User: Here is the target, a winged helix-turn-helix domain-containing protein from Pseudomonadota: MTARLRYQVRIMLDDKIALGPGKASLLEAIGRHGSISAAAREMGMSYTRAWALVDAMNRCFRQPLVLTVTGGKRGGGAEVSEAGYEVLRQYRAMEAAADGALEGLFDAMRPSLRDRPDLPEESSR

And the starting minibinder: MKITIKPQKNDDGEIDAYDIIFEKDGETLATLLILLGPEIEIYALQDGEARRIDADEALRIVRELL

This is the structural model for those sequences.
């Protein structure tokens, strides 16, 4: 309805997204459920995708962020490591800091925004 | 053999991966996840185990299932 600011914080290591909103949310869901499969269901993603995101995160950080209890066929348990919780805390702190830094800047721009986009005249001539 | 391709979306709602699911008689035999990016990454789920694989192994899996 009104103008709003939208952005994402993404931590890049080379061309890989080491951490972003989706991966941070997945870490939180794993912490709540103790299971990658349950976290995937909560987030509406396939188990294979959730596993791939965990693998990608663990390859970007010096210590694994997610630990599997048993790599067995039963879809083993998982937990967020101590390093994973620290990284998650740091990531959410980055988001909070960015929100704080951008709030006043966006508010200063607000008077320049229309209430709604103007319609293009190109199609009508 | 039934092959299902399910797109997966990132936080922006853009498709950034595909699950390729291989089924026979109602049983999932394997899933390949193709992650789209600057480099394509491939993951396989077979017998409840997931692992990262390269394209040559992905092709071998497909050939063995078909």
């Amino acid at each position: 309805m009104t103008a709003r600011l939208r952005y994402q914080v993404r931590i890049m290591l080379d061309d890989k997204i080491a951490l972003g909103p989706g991966k941070a949310s997945l870490l939180e869901a794993i912490g709540r459920h103790g299971s990658i499969s349950a976290a995937a269901r909560e987030m509406g993603m396939s188990y294979t995708r959730a596993w791939a995101l965990v693998d990608a995160m663990n390859r970007c950080f010096r210590q694994p962020l997610v630990l599997t209890v048993t790599g067995g066929k039963r879809g083993g348990g998982a937990e967020v490591s101590e390093a994973g919780y620290e990284v998650l805390r740091q990531y959410r702190a980055m988001e909070a800091a960015a929100d704080g830094a951008l709030e006043g800047l966006f508010d200063a721009m607000r008077p320049s925004l229309r209430d709604r986009p103007d319609l293009p005249e190109e199609s009508s001539r | 053999m039934k092959i299902t391709i399910k797109p997966q979306k990132n936080d922006d709602g853009e498709i950034d991966a595909y699950d390729i699911i291989f089924e026979k008689d109602g049983e999932t035999l394997a899933t390949l996840l193709i992650l789209l990016g600057p480099e394509i990454e491939i993951y396989a789920l077979q017998d409840g185990e997931a692992r990262r694989i390269d394209a040559d192994e992905a092709l071998r899996i497909v050939r063995e299932l078909l």

Where do they meet?

Expert: The site centres on the target's helical stretch from Tyr47 to Arg59, with Lys16 and loops bearing Arg6, Ser46 and Lys73 around it. All structures and binding effects here are computed, not measured. Each variant is compared with the reference, the best design so far.

User: What happens to binding if we go with K9P and A50P?

Expert: Predicted binding is roughly unchanged, so the reference stays. Binder position 9 only grazes the target's Arg49 either way. In strand 5, Ala50 rests against the target's Trp51; proline also reaches Tyr47 and Thr48, without evident benefit.

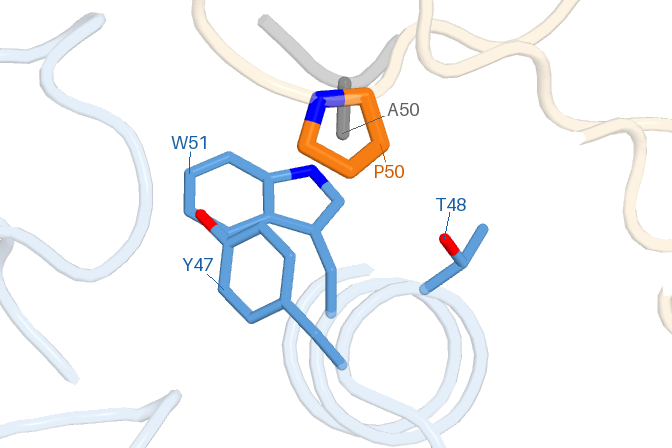
A50P beside target Tyr47, Thr48 and Trp51, with the old side chain gray, the new orange and target residues blue. These views use one predicted model apiece and draw its polar contacts as dashes; the text follows the consensus of the predictions, so the two can differ.

User: Should I expect P38I with E41Y to leave binding intact, or change it?

Expert: Expect a large change for the worse, with no reliable complex. The binder's loop residue Pro38 contacts target Asp15, and Glu41 in strand 4 pairs with target Lys16. Tyrosine cannot supply that charge, though either mutation could be responsible.

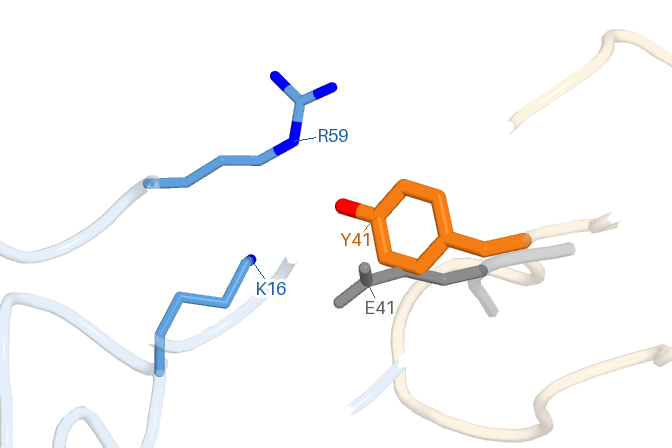
E41Y with target Lys16 and Arg59.

User: True or false: D19N with E41W makes a weaker binder.

Expert: True, much weaker in the prediction, and its placement is uncertain. The binder's Asp19, in strand 2, hydrogen-bonds to target Ser46. Asparagine could still do that in principle, so suspicion falls on losing Glu41's salt bridge.

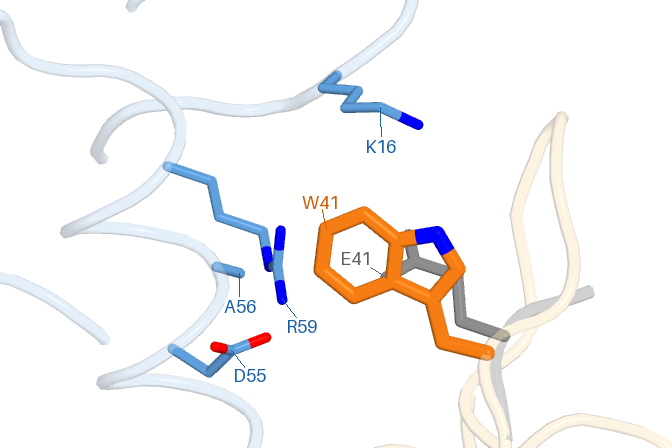
E41W with target Lys16, Asp55, Ala56 and Arg59.

User: Would I regret ordering Q8Y, D11W, Y43V and R52Q together?

Expert: Not really; modelled binding is about level, and the reference stays. The binder's Tyr8 adds contact with target Met45, while Trp11 trades a hydrogen bond to Gly22 for contacts around Arg6. Val43 keeps touching target Trp51 but loses tyrosine's hydrogen bond to Asp55, and Gln52 removes a positive charge near Arg59. Gains and losses may cancel.

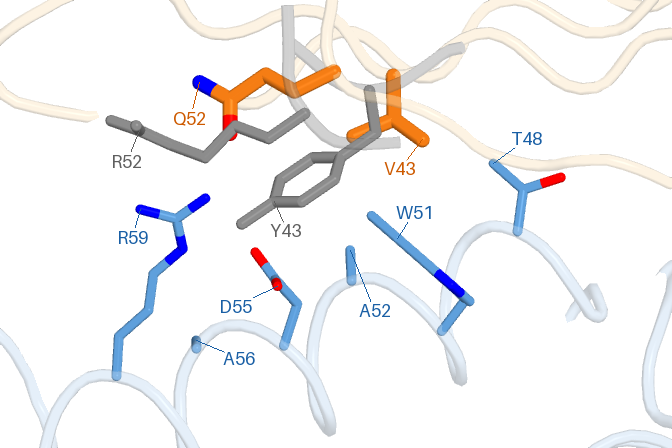
Y43V and R52Q with target Trp51, Asp55 and Arg59.

User: Is binding better after K9R and L45M, or not?

Expert: Not; it is predicted to be worse. Binder position 9 stays marginal. In strand 4, Met45 keeps leucine's contact with target Tyr47 and adds Thr48. However, the binder's Asp12 loses its salt bridge to Arg10 and its Tyr43 leaves Trp51, which may outweigh the added contacts.

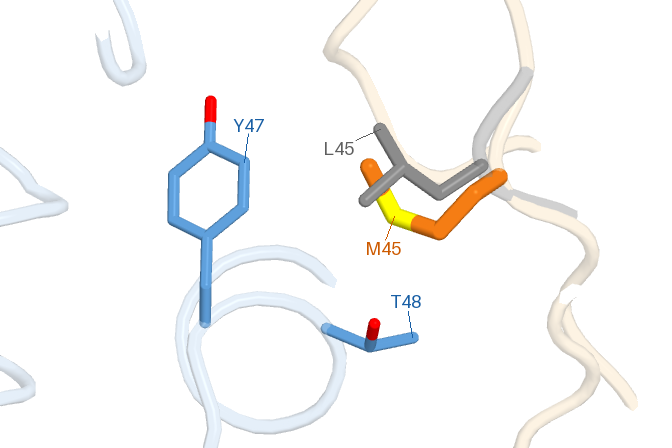
L45M with target Tyr47 and Thr48.

User: With D16Y, Y43I, L45W and R52Y, does the binder become less sticky?

Expert: Yes, far less by prediction, with no dependable binding mode. The binder gives up Asp16's salt bridge to target Arg49 and Tyr43's hydrogen bond to Asp55, and puts bulky rings where it met Tyr47 and Arg59. The causes cannot be separated.

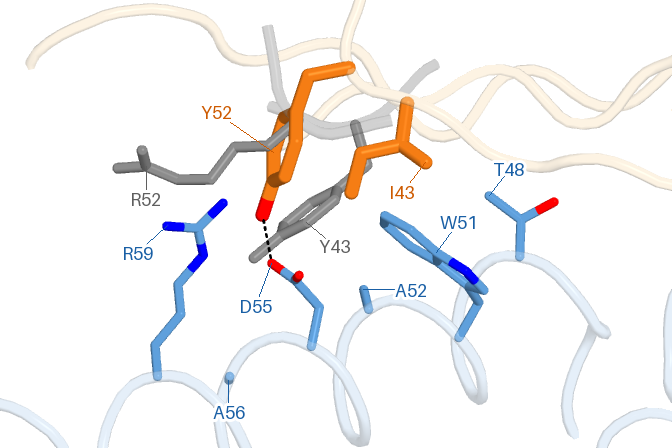
Y43I and R52Y with target Trp51, Asp55 and Arg59.

User: What happens with Q8Y and A50V?

Expert: Predicted binding improves, and this becomes the reference. In strand 1, Tyr8 keeps glutamine's contacts with target Arg49 and the Ser46 backbone, adding Met45 and another hydrogen bond to Ser46. Val50 reaches target Tyr47 as well as Trp51, plausibly covering more aromatic surface. Either could help, although the binder's Asp12 loses its bonds to target Arg6 and Gln8.

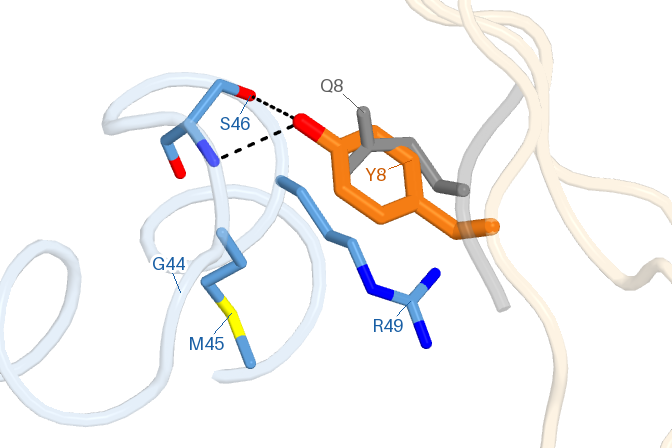
Q8Y with target Met45, Ser46 and Arg49.

User: Should I expect L33R, E41A, Y43F and E49F to leave binding intact?

Expert: No, expect it to be far worse, with no trustworthy pose. In strand 3, Leu33 lies against target Thr48 and Arg49, where another arginine could be repelled. The binder also loses Glu41's salt bridges to Lys16 and Arg59, Glu49's to Lys73, and the Tyr43 hydroxyl.

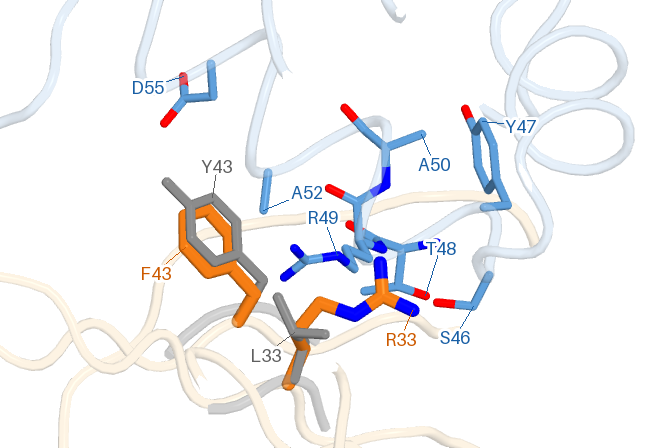
Y43F and L33R laid onto the earlier design's pose, with target Thr48, Arg49 and Asp55.

User: True or false: Y8Q, P38A, G48D and V50M together weaken binding.

Expert: False; it is predicted to strengthen, making this the new reference. The binder's longer Met50 spans target Tyr47, Thr48 and Trp51, and its backbone hydrogen-bonds to Gly72. Loop residue Asp48 keeps glycine's backbone bond to target Arg74 and now nestles against it, while Ala38 still touches Asp15. Restoring the binder's Gln8 gives up target Met45, but Asp12 regains Arg6 and the target's Gln8. The credit cannot be assigned to one mutation.

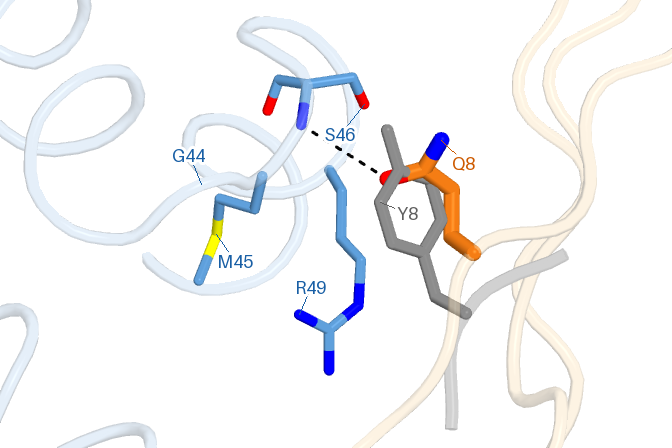
Y8Q with target Met45, Ser46 and Arg49.

User: Would I regret ordering Q8Y with M50V?

Expert: Probably; computed binding gets worse. The binder's Val50 keeps methionine's partners and Tyr8 regains target Met45, but Asp12 loses Arg6, and Asp19 and Thr31 lose Thr48. With Ala38 and Asp48 retained, this suggests that the binder's Gln8, Met50 or both contribute.

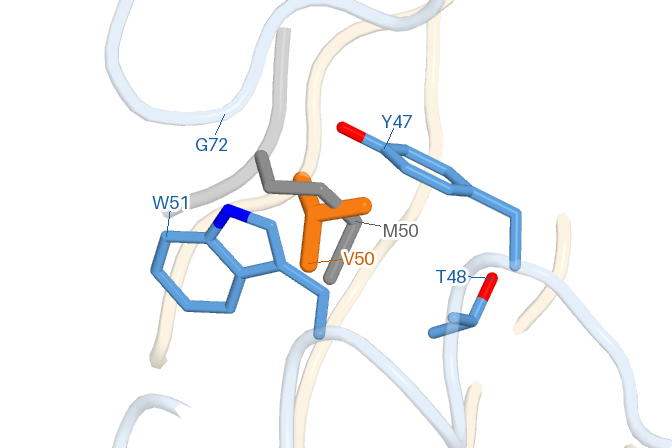
M50V with target Tyr47, Thr48, Trp51 and Gly72.

User: Is binding better after Q8E, L33F, E49K and M50A?

Expert: No, it is predicted to be far worse, and no convincing complex forms. Alanine probably cannot cover the target's Tyr47 and Trp51 as methionine does. The binder also gains a charge by target Ser46, bulk by Thr48 and a like charge by Lys73, so the cause is unclear.

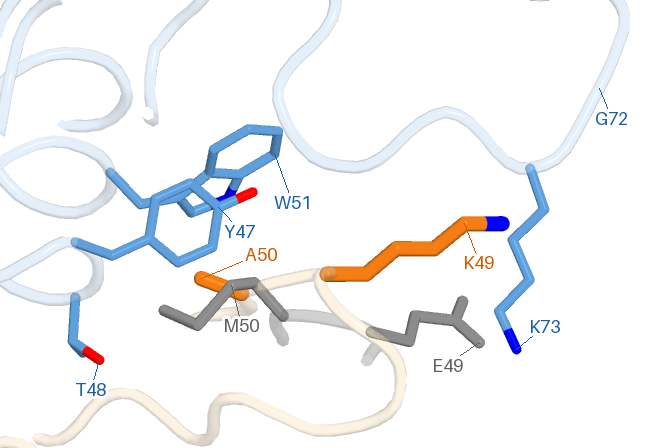
M50A and E49K with target Tyr47, Trp51 and Lys73.

User: With E41R and M50V, does it become less sticky?

Expert: Yes, less sticky in the model. Reversing the charge at binder position 41 removes the salt bridges to target Lys16 and Arg59, leaving a faint contact with Ala56. Val50 loses target Thr48 and Gly72, and binder Asp19, Thr31 and Leu45 also leave Thr48. Both mutations plausibly cost something.

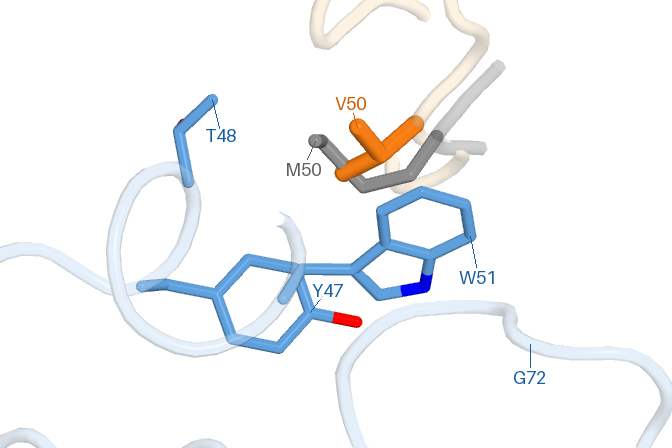
M50V with target Tyr47, Thr48, Trp51 and Gly72.

User: What happens if we go with D11S and T31N?

Expert: Nothing much is predicted, so the reference stays. The binder's Ser11 drops aspartate's hydrogen bond to the target's Gly22 backbone, which therefore looks dispensable. Asn31 sits against target Thr48, as threonine does.

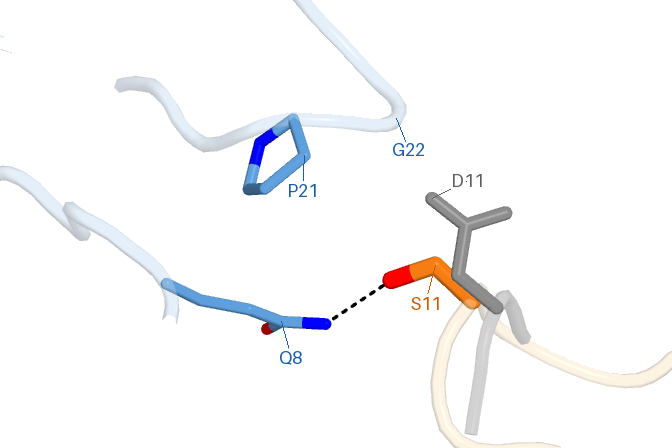
D11S with target Gln8, Pro21 and Gly22.

User: Should I expect Q8Y with A30S to change binding?

Expert: Yes, expect it to be much worse. The binder's Tyr8 keeps target Ser46 and Arg49 but misses Met45, while Asp12 loses target Arg6 and Gln8, and Leu33 loses Arg49. Binder position 30 makes no lasting contact before or after. These shifts do not clearly explain so large a drop.

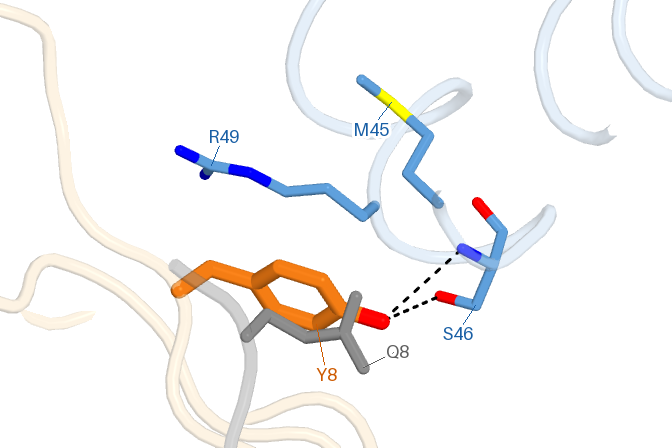
Q8Y with target Met45, Ser46 and Arg49.

User: True or false: L33Q with Y43V weakens binding.

Expert: True, by a wide predicted margin, with no settled pose. The binder swaps a hydrophobic contact on target Thr48 and Arg49 for a polar group, and loses Tyr43's hydrogen bonds to Asp55 and Arg59. Val43 appears in an earlier neutral variant, which hints at Gln33, though the background differs.

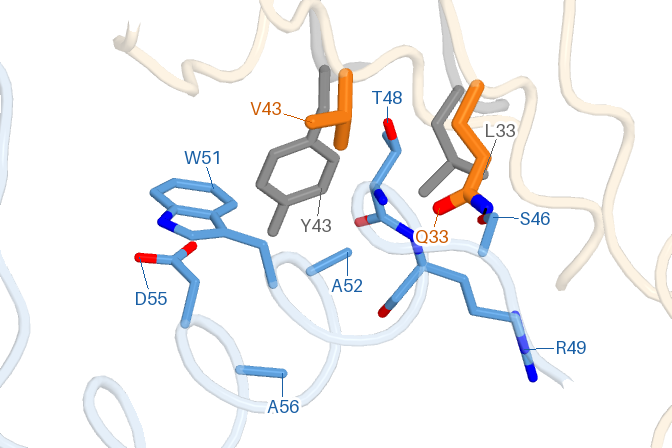
Y43V and L33Q with target Thr48, Arg49, Trp51 and Asp55.

User: Would I regret ordering L33F with E49R?

Expert: Not really; predicted binding holds level, and the reference stays. The binder's Phe33 keeps target Thr48 and Arg49 and adds Ala52, so a larger hydrophobe seems to fit. Arg49 on the binder meets the like charge of target Lys73, which glutamate only brushes, and backbone bonds to that loop are lost without a net penalty.

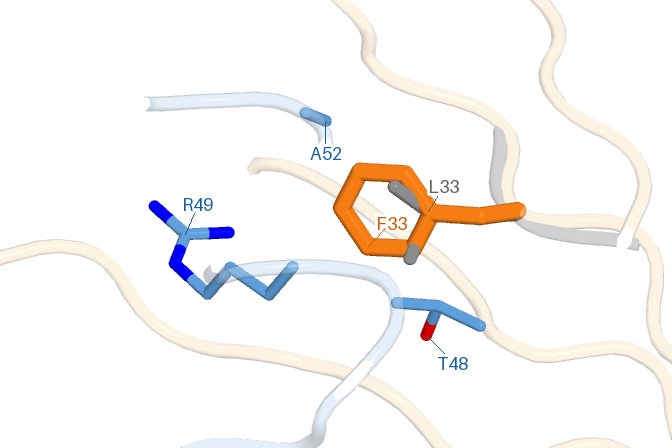
L33F with target Thr48, Arg49 and Ala52.

User: Is binding better after A38G and E49K?

Expert: Not better; it is predicted to be about the same, so neither is kept. The binder's Gly38 loosens contact with target Asp15, and Lys49, like glutamate, only skims the loop around Lys73. Both positions look peripheral.

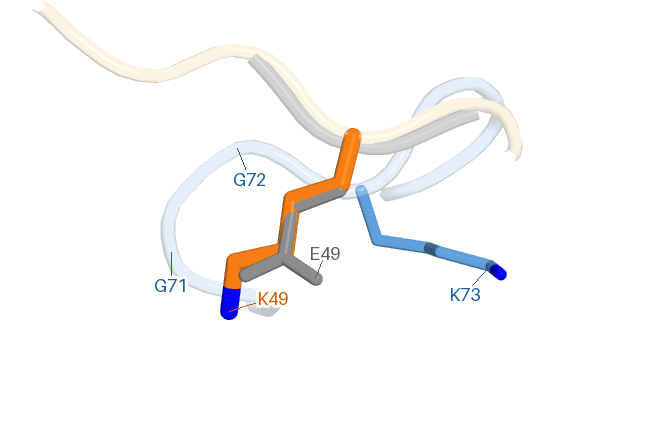
E49K with target Gly71, Gly72 and Lys73.

User: Which design comes out best, and what does this target want?

Expert: The best carries P38A, G48D and A50M relative to the start, with far better predicted binding and a confidently modelled interface: MKITIKPQKNDDGEIDAYDIIFEKDGETLATLLILLGAEIEIYALQDDEMRRIDADEALRIVRELL

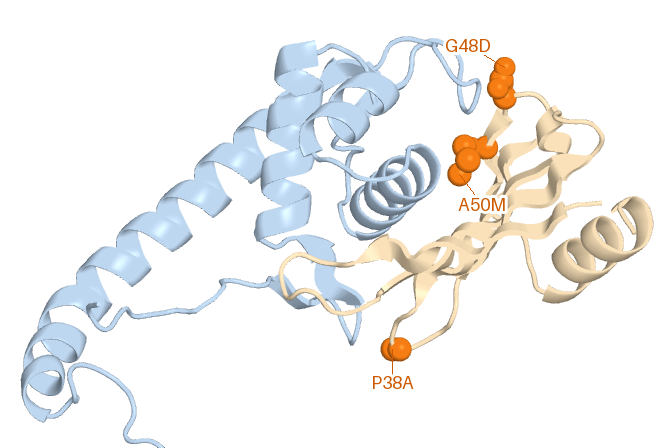
The final complex, target pale blue and binder pale orange, with side chains that differ from the start as orange spheres.

The predictions favor a hydrophobic centre on the binder: leucine or phenylalanine at 33 against target Thr48 and Arg49, Leu45 against Tyr47, and Met50 across Tyr47 and Trp51. The binder's Tyr43 adds a ring by Trp51 and a hydroxyl for Asp55.

Around that centre, they favor binder acids facing the target's positive charges: Glu41 for Lys16 and Arg59, Asp16 for Arg49, Asp12 for Arg6 and Arg10, and Asp48 beside Arg74. The binder's Gln8 and Asp19 supply hydrogen bonds to Ser46, while its positions 11, 31, 38 and 49 tolerate some change.

They argue against replacing Glu41, making position 33 polar or shortening Met50. Tyrosine at 8 appears in one improvement, but always accompanies loss of Asp12's salt bridge to target Arg6. Since every variant combines mutations, these preferences remain inferences.